The target is single strand binding protein.

Target sequence: MLNSCTIQGRLAADPQLRQTTSGKSVCSFRVASTRNFGKEPETDWLDCVAWGQTGEFVSKYFQKGAQILLHGSIQTRQYQDKNGNNRKAVEINAERVFFCGGKQALSATDTPVQSRTVPSLGSSEFSGSFAPIEEDEDLPF

Starting nanobody (VHH, numbered sequentially): QVQLVETGGGLVQPGGSLRLSCTASGFEFDNKYMTWYRQAPGKQRELVAVINVSTGQANYTDSVRGRFTISRDNTKNMVYLQMNSLKPEDTAVYYCNVDKSDSWGQGTQVTVSS

Co-folded model of the target and the binder:
């Protein structure tokens, strides 16, 4: 079955690199992608994960405010919140990432210093729900 | 310790080509990301290209994509930057780097001018 998406946007916060109990690298990050159609711009906040070397690459070379272009697949995860309610998380599994935009400066980005506080959840939320992601060398691009 | 030596810079006319070399030592040349950065006078050092030396997979910034090619030779612990279709905006000191470390070489000057 085909499950493919391509997203361009900006990182909402610094990416968070973790290790699973089996020793695999996983990087969590959120991408802000703005829709400019219609009367007012709207921003989608897309939760993304990247595994293995892709995850290490994102954590090392991207930071809050950086533009990112990615190709991946959409995955859902069901969980129960602290009140016992069943919830569904939608996450993008980033399989390939690319630099995008003009500059990837080594030092601090000029930031949209608007304090859109994104809750920091440096947790191991990715246990058990994901199939391991393998690097794919036969991408169309 | 980590040593990085950049060579191959020079003066070239717009539209010309140069090939930069980076000799790396003091670390295992395996499972590393090697990068080229550049710094123009009065500007911050900016990333240009990155390669995973184990897989050969490369990434480029938009300003150089299609004109520059990063490559490596693991048997010689070397990384290269082939720069084609050079523009005056490419004028900078070019540096290589390993794993986004604080170790830097002297860099090599590239000047694109008529």
């Amino acid at each position: 079955m085909l499950n493919s998406c391509t997203i361009q946007g900006r990182l909402a916060a610094d990416p968070q690199l973790r290790q699973t109990t089996s020793g695999k690298s996983v990087c969590s990050f959120r991408v802000a992608s703005t829709r400019n159609f219609g009367k007012e711009p709207e921003t989608d906040w897309l939760d993304c994960v990247a595994w293995g070397q892709t995850g290490e690459f994102v954590s090392k070379y991207f930071q809050k405010g950086a533009q990112i272009l990615l190709h991946g697949s959409i995955q859902t995860r069901q969980y129960q919140d602290k009140n016992g309610n069943n919830r569904k998380a939608v996450e993008i599994n980033a399989e390939r990432v690319f630099f995008c935009g003009g500059k990837q400066a080594l030092s601090a980005t000029d930031t949209p210093v608007q304090s859109r506080t994104v809750p920091s959840l440096g947790s191991s939320e990715f246990s058990g729900s994901f199939a391991p992601i393998e690097e794919d060398e036969d991408l169309p691009f | 310790q980590v040593q990085l030596v950049e060579t191959g810079g020079g003066l070239v006319q717009p539209g010309g080509s140069l090939r930069l070399s980076c000799t790396a030592s003091g670390f295992e040349f395996d499972n590393k990301y090697m990068t080229w950065y550049r710094q123009a006078p009065g500007k911050q050092r900016e990333l240009v290209a990155v390669i995973n030396v184990s897989t050969g997979q490369a990434n480029y910034t938009d300003s150089v994509r299609g004109r520059f090619t990063i490559s490596r030779d693991n048997t010689k612990n070397m990384v290269y930057l082939q720069m084609n279709s050079l523009k005056p905006e490419d004028t900078a000191v070019y540096y290589c780097n390993v794993d986004k470390s604080d170790s830097w070489g002297q860099g090599t000057q590239v000047t694109v001018s008529s």

All structures here, and all verdicts on whether a mutation helped or hurt binding, were computed rather than measured.

## Round 1: Y33R/N52T

Predicted binding after Y33R/N52T deteriorated sharply. In the starting binder, Y33 of CDR1 lay against target F57 and Y61 and hydrogen-bonded to the backbone of target Q53, while N52 of CDR2 also bonded to Q53. The variant could not be placed reliably, so its contacts are unknown. Arginine may have suited this aromatic patch poorly, and threonine may have fallen short of Q53. The starting design remained the parent sequence, the base for further mutations.

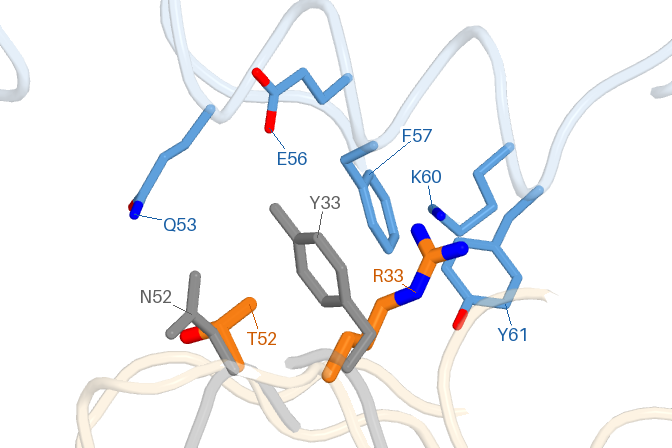
Y33R/N52T overlaid on the earlier pose, with old side chains gray, new ones orange and target residues, including Q53, F57 and Y61, blue. In every panel, a dashed line is a polar contact in that particular model; the discussion ignores those that don't recur across predictions.

## Round 2: Y33Q/K100R

Per the model, Y33Q/K100R probably lowered affinity a great deal. Binder K100, in CDR3, had touched target K60 and Y61 and hydrogen-bonded to the K60 backbone. No dependable complex emerged for the variant. Glutamine removed an aromatic ring, while arginine kept the charge but changed its shape, and either could have mattered.

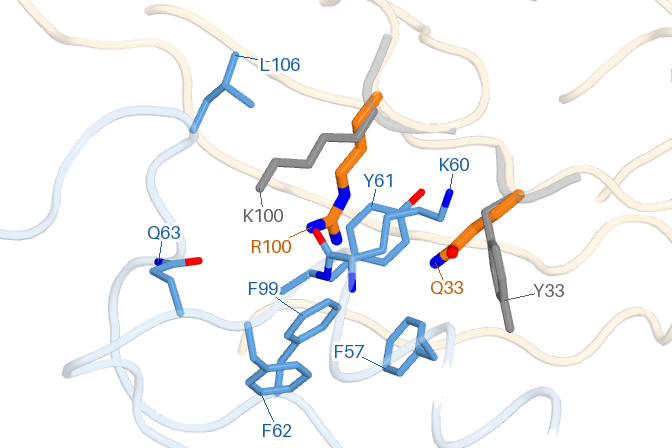
Y33Q/K100R on the earlier pose, near target F57, K60 and Y61.

## Round 3: Y33W/K100R

By the model's reckoning, Y33W/K100R was a much weaker binder than the parent sequence. Its placement was uncertain even though binder position 33 stayed aromatic. Sharing K100R with the previous round made arginine a suspect, but tryptophan's bulk beside target F57 and Y61 was not ruled out.

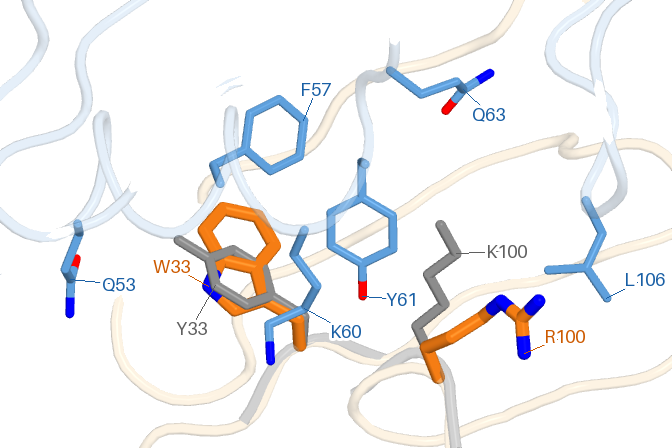
Y33W/K100R on the earlier pose, beside target F57, K60 and Y61.

## Round 4: N59Y/D99A

The predicted affinity of N59Y/D99A trailed far behind that of the parent sequence. Binder N59, in CDR2, had rested on target F57 and F99 and hydrogen-bonded to the backbone of V97. Binder D99, in CDR3, had only grazed target K60 and Y61. With no trustworthy structure for the variant, the loss could not be assigned to either mutation.

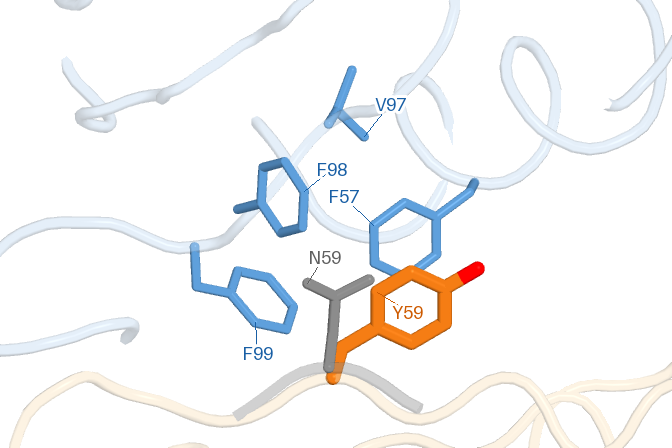
N59Y on the earlier pose, near target F57, V97 and F99.

## Round 5: Y33W/N59Y

With Y33W/N59Y, modelled binding got better. Binder W33 gave up the tyrosine's backbone hydrogen bond but spread along the target helix, touching Q53, E56, F57, K60 and Y61. Binder Y59 lost the bond to target V97 and kept contact with F57 and F99, while binder T55 newly met target Q53.

Broader aromatic packing plausibly outweighed the lost hydrogen bonds. Both mutations had appeared in unsuccessful pairs, which cast suspicion on their earlier partners, K100R and D99A, although the two rings might also have depended on each other. This variant became the parent sequence.

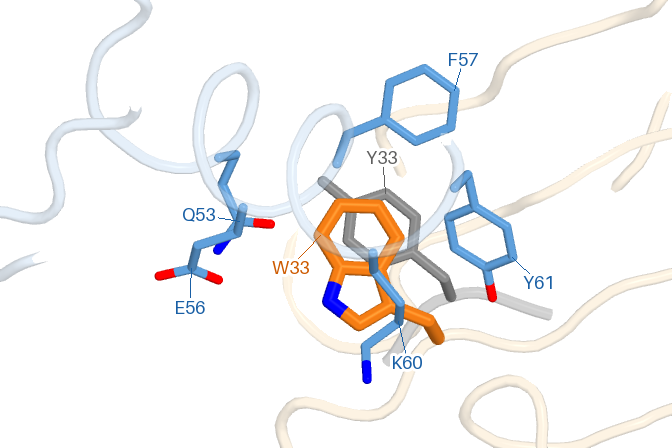
Y33W among target Q53, E56, F57, K60 and Y61.

## Round 6: E28T/Y59N

Computed binding after E28T/Y59N deteriorated. Binder position 28, in CDR1, made no lasting target contact in either form. The restored N59 touched target F57 and F99 and bonded to the backbones of V97 and F99. Elsewhere, binder W33 lost target E56, binder T55 lost target Q53, and binder T35 traded its hydrogen bond to target Y61 for simple packing. The reversion was the likelier cause, suggesting that backbone bonds did not compensate for the ring.

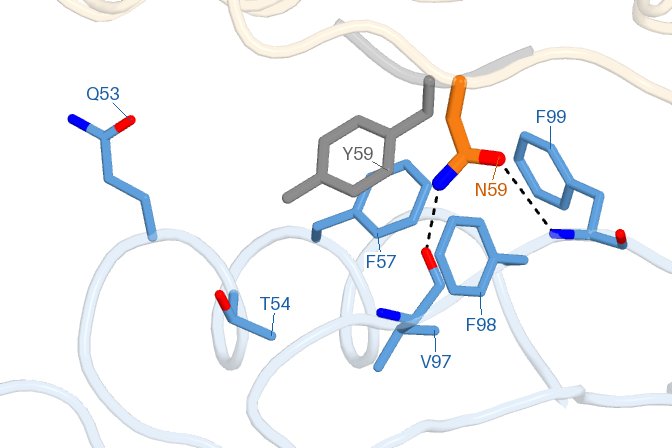
Y59N beside target F57, V97 and F99.

## Round 7: W33F/K100I

According to the model, W33F/K100I probably cut affinity severely. In the parent sequence, W33 covered the target helix, and K100 bonded to the backbone of target K60 while touching Y61 and T109. The variant had no reliable binding mode. Phenylalanine offers less surface than tryptophan, and an isoleucine side chain cannot donate a hydrogen bond, so this round alone could not separate the two.

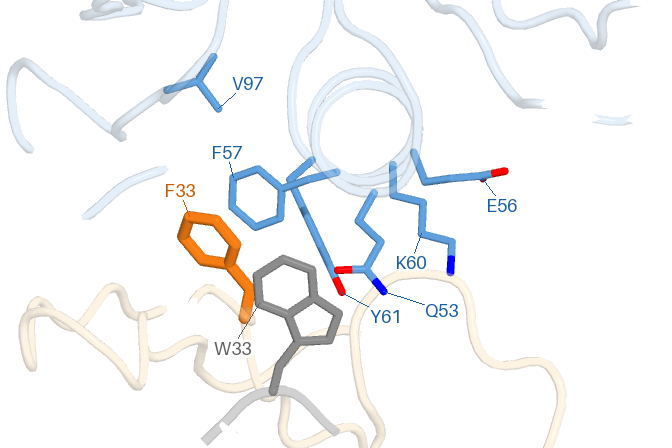
W33F near target Q53, F57, K60 and Y61.

## Round 8: N52D/D99L

The model rated N52D/D99L a far weaker binder than the parent sequence. Binder N52 had touched and hydrogen-bonded to target Q53, whereas binder D99 had just brushed target K60. The new contacts could not be established. Aspartate lacks asparagine's hydrogen-bond donor, and leucine removed a negative charge near a target lysine, so both changes may have spoiled polar pairings.

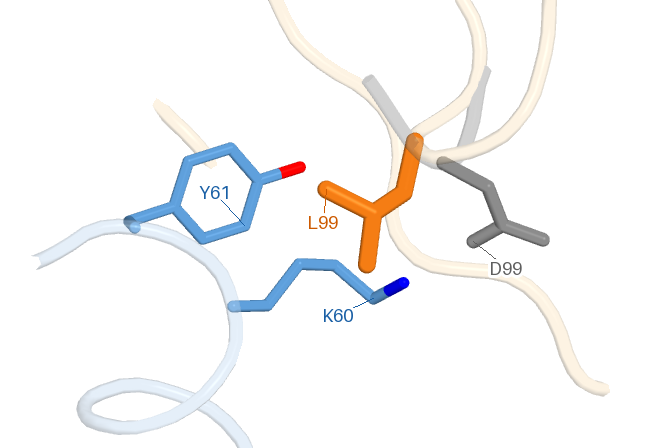
D99L on the earlier pose, next to target K60 and Y61.

## Round 9: V50N/Y59M

The expected affinity of V50N/Y59M fell far short of the parent sequence's. Binder V50, in CDR2, had nestled against target F57, Y61 and F99, with binder Y59 also covering F57 and F99. The model found no convincing arrangement for the variant. A polar amide would probably be costly to bury among those rings, and flexible methionine may have been a poor substitute for a flat tyrosine.

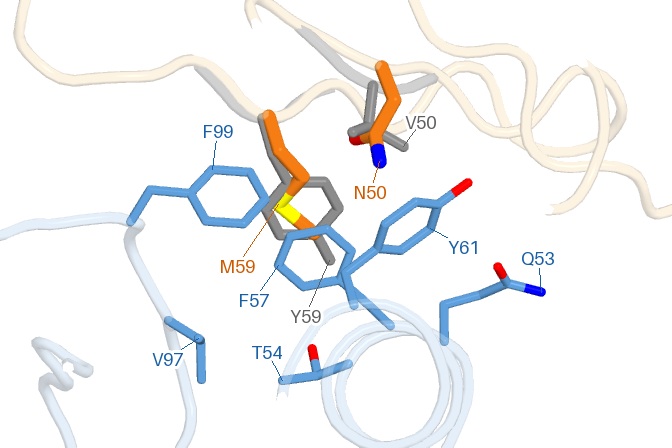
V50N/Y59M on the earlier pose, facing target F57, Y61 and F99.

## Round 10: V50R/Y59F

As for V50R/Y59F, predicted binding got much worse. No credible complex was obtained, but arginine would put a long, charged side chain where a compact valine had met target F57, Y61 and F99. That looked the more disruptive change, although losing the hydroxyl of binder Y59 could also have contributed.

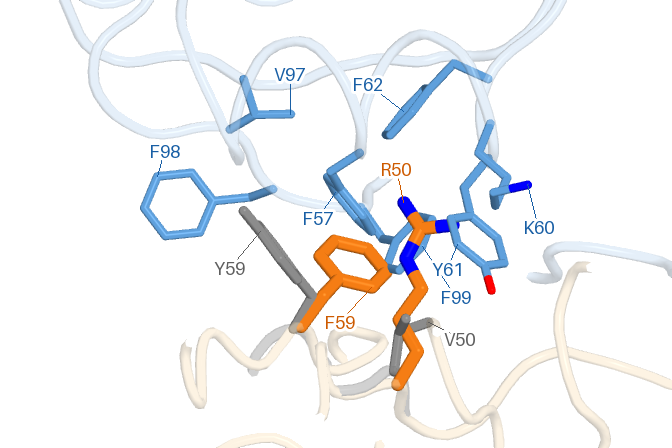
V50R/Y59F on the earlier pose, against target F57, Y61 and F99.

## Round 11: N52D/Y59L

Modelled binding after N52D/Y59L deteriorated steeply. The variant's position on the target was unresolved. Aspartate may again have upset the bond from binder position 52 to target Q53. Leucine kept position 59 hydrophobic, but its branched shape may have fitted target F57 and F99 less well than a ring.

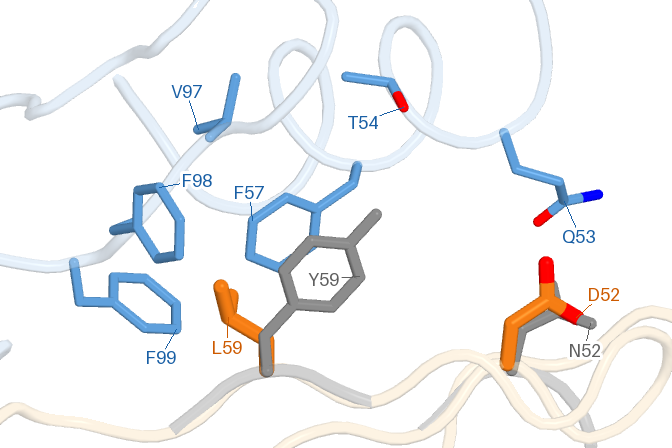
N52D/Y59L on the earlier pose, near target Q53, F57 and F99.

## Round 12: Y59H/K100N

Per the model, Y59H/K100N probably reduced affinity greatly. Without a dependable structure, the explanation rests on chemistry. Histidine offers target F57 and F99 a smaller, more polar ring, and asparagine may have been too short to reach the backbone of target K60 as lysine had.

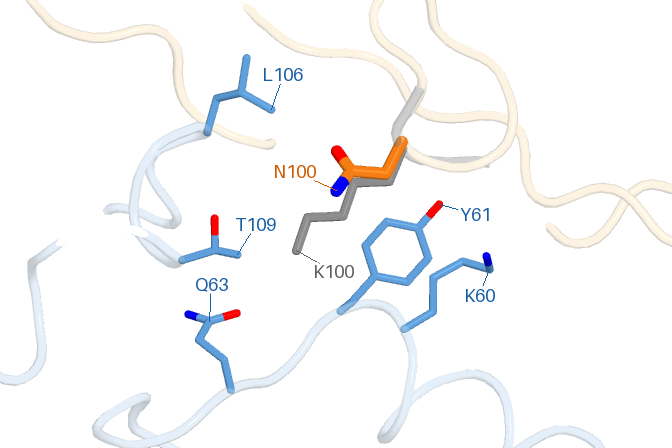
K100N on the earlier pose, near target K60, Y61 and T109.

## Round 13: Y59G/K100Q

By the model's estimate, Y59G/K100Q bound far more weakly than the parent sequence. It could not be docked with any certainty. Glycine removed the whole side chain that had covered target F57 and F99 and may have loosened the binder's backbone. Glutamine can still donate a hydrogen bond, but lacks the reach and charge of binder K100.

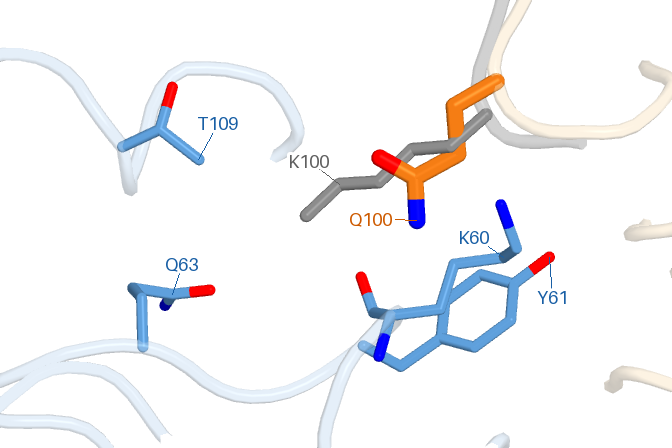
K100Q on the earlier pose, beside target K60, Y61 and T109.

## Round 14: T35H/Y59M

The computed affinity of T35H/Y59M lagged far behind that of the parent sequence. Binder T35, in CDR1, had hydrogen-bonded to target Y61, and the larger histidine may have crowded that spot, though the variant's geometry stayed uncertain. Methionine at binder position 59 had now featured in two large losses, neither of which tested it alone.

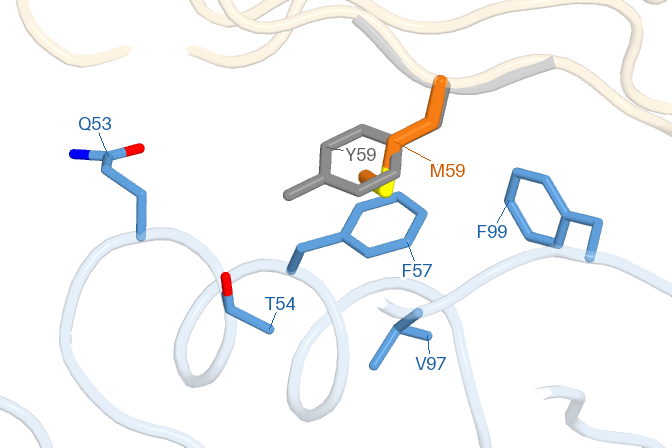
Y59M on the earlier pose, near target Q53, F57 and F99.

## Round 15: Y59E/D99G

When it came to Y59E/D99G, predicted binding got far worse. The new contacts were unclear, but glutamate would bring a charge against the hydrophobic faces of target F57 and F99. Glycine at binder position 99 removed the acid near target K60 and may also have made CDR3 floppier.

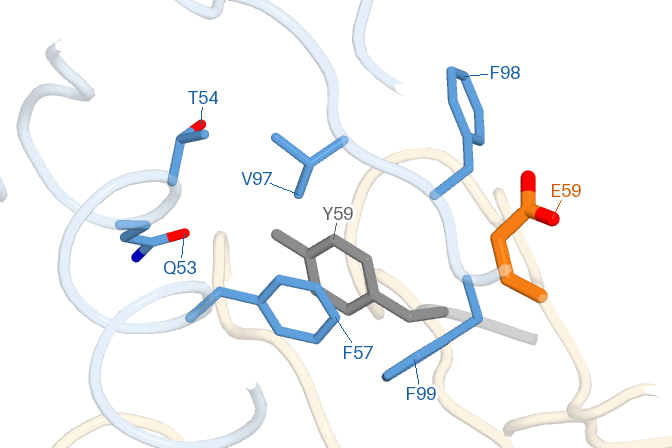
Y59E next to target F57, V97 and F99.

## Round 16: Y59F/D99E

Binding after Y59F/D99E deteriorated heavily in the model. Both mutations were conservative, yet no reliable complex emerged, and the old contacts do not readily explain why. Phenylalanine retained the ring that had met target F57 and F99, and glutamate retained the charge near target K60. The hydroxyl of binder Y59 or the exact length of binder D99 may have mattered more than it appeared.

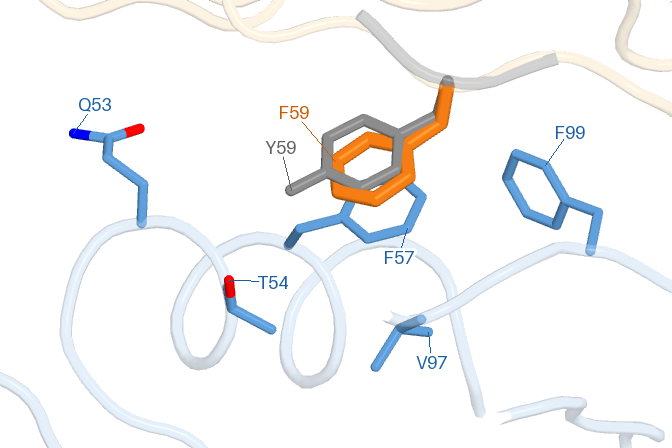
Y59F on the earlier pose, beside target Q53, F57 and F99.

## Round 17: G56S/Y59N

The model indicated that G56S/Y59N probably lowered affinity. Binder position 56, in CDR2, had no persistent target contact before or after. Binder N59 again touched target F57 and F99 and bonded to the V97 and F99 backbones. As in round 6, binder W33 and T55 lost target E56 and Q53 respectively, and this time binder R45 lost its backbone bond with target L106. Similar losses with different partner mutations strengthened the case for tyrosine, and Y33W/N59Y remained the parent sequence.

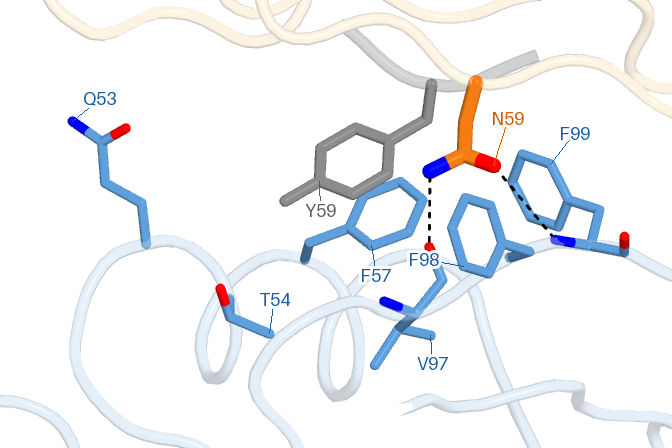
Y59N among target Q53, F57, V97 and F99.

## Round 18: W33F/T55S

By the model's reckoning, W33F/T55S was a stronger binder than the parent sequence. Binder F33 reached the same target residues as tryptophan had: Q53, E56, F57, K60 and Y61. Binder S55, in CDR2, only skimmed target Q53, where threonine had made fuller contact. Meanwhile, binder T61 gained contact with target Q104, and binder D99 settled against target K60.

The smaller side chains may have allowed a closer fit, though neither mutation can take the credit alone. The result also pointed to K100I as the likelier problem in round 7. Both W33F and T55S were kept.

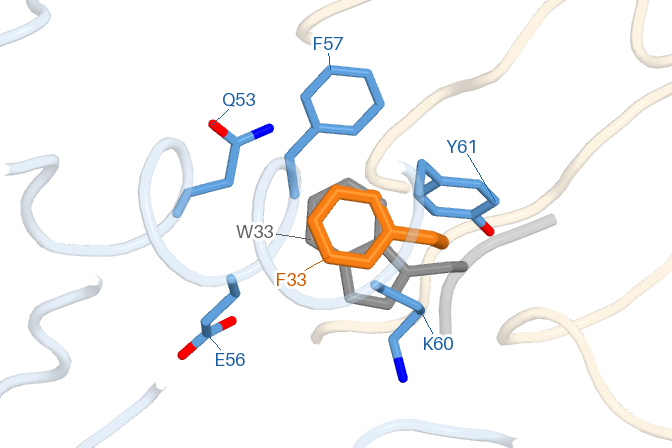
W33F against target Q53, E56, F57, K60 and Y61.

## What this target wants

The best design came from round 18 and carried Y33F/T55S/N59Y relative to the start. It was predicted to bind far better than the starting nanobody, with moderate confidence in the modelled interface.

Final sequence: QVQLVETGGGLVQPGGSLRLSCTASGFEFDNKFMTWYRQAPGKQRELVAVINVSSGQAYYTDSVRGRFTISRDNTKNMVYLQMNSLKPEDTAVYYCNVDKSDSWGQGTQVTVSS

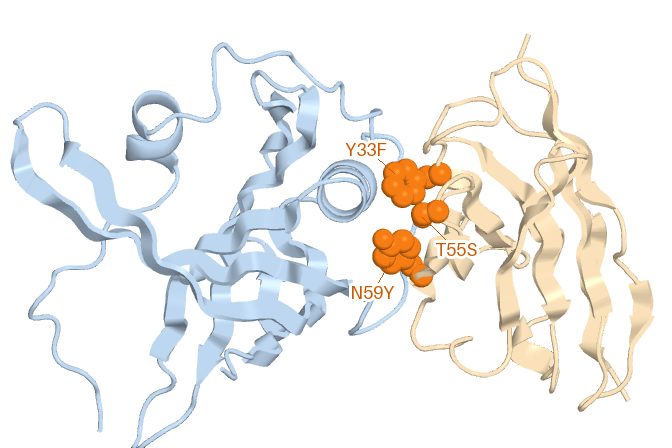
The final complex, with the target pale blue, the binder pale orange and side chains that differ from the start as orange spheres.

The predictions favor covering the target's aromatic patch of F57, Y61 and F99 with an aromatic ring at binder position 33, a compact hydrophobic valine at 50 and tyrosine at 59. Phenylalanine at 33 did best, in combination with serine at 55. Every variant that replaced Y59 fared worse, always with a second mutation present, and in the final model that tyrosine also hydrogen-bonded to target Q53.

Around the patch, they favor keeping binder T35 to bond with target Y61, binder N52 beside target Q53, and binder D99 and K100 against target K60. The binder's framework, which was never mutated, held a target loop in the final model: R65 and D62 bonded to the backbones of target F99 and G101, E46 formed a salt bridge with target K103, and L47 and R45 paired backbones with target Q104 and L106.

They argue against polar or charged residues at binder position 50, losing the ring at 33 or 59, histidine at 35 and aspartate at 52. These are inferences from paired mutations, but even the mild-looking D99E and K100R appeared only in variants predicted to bind far more weakly, so the original aspartate and lysine are the safer choices in CDR3.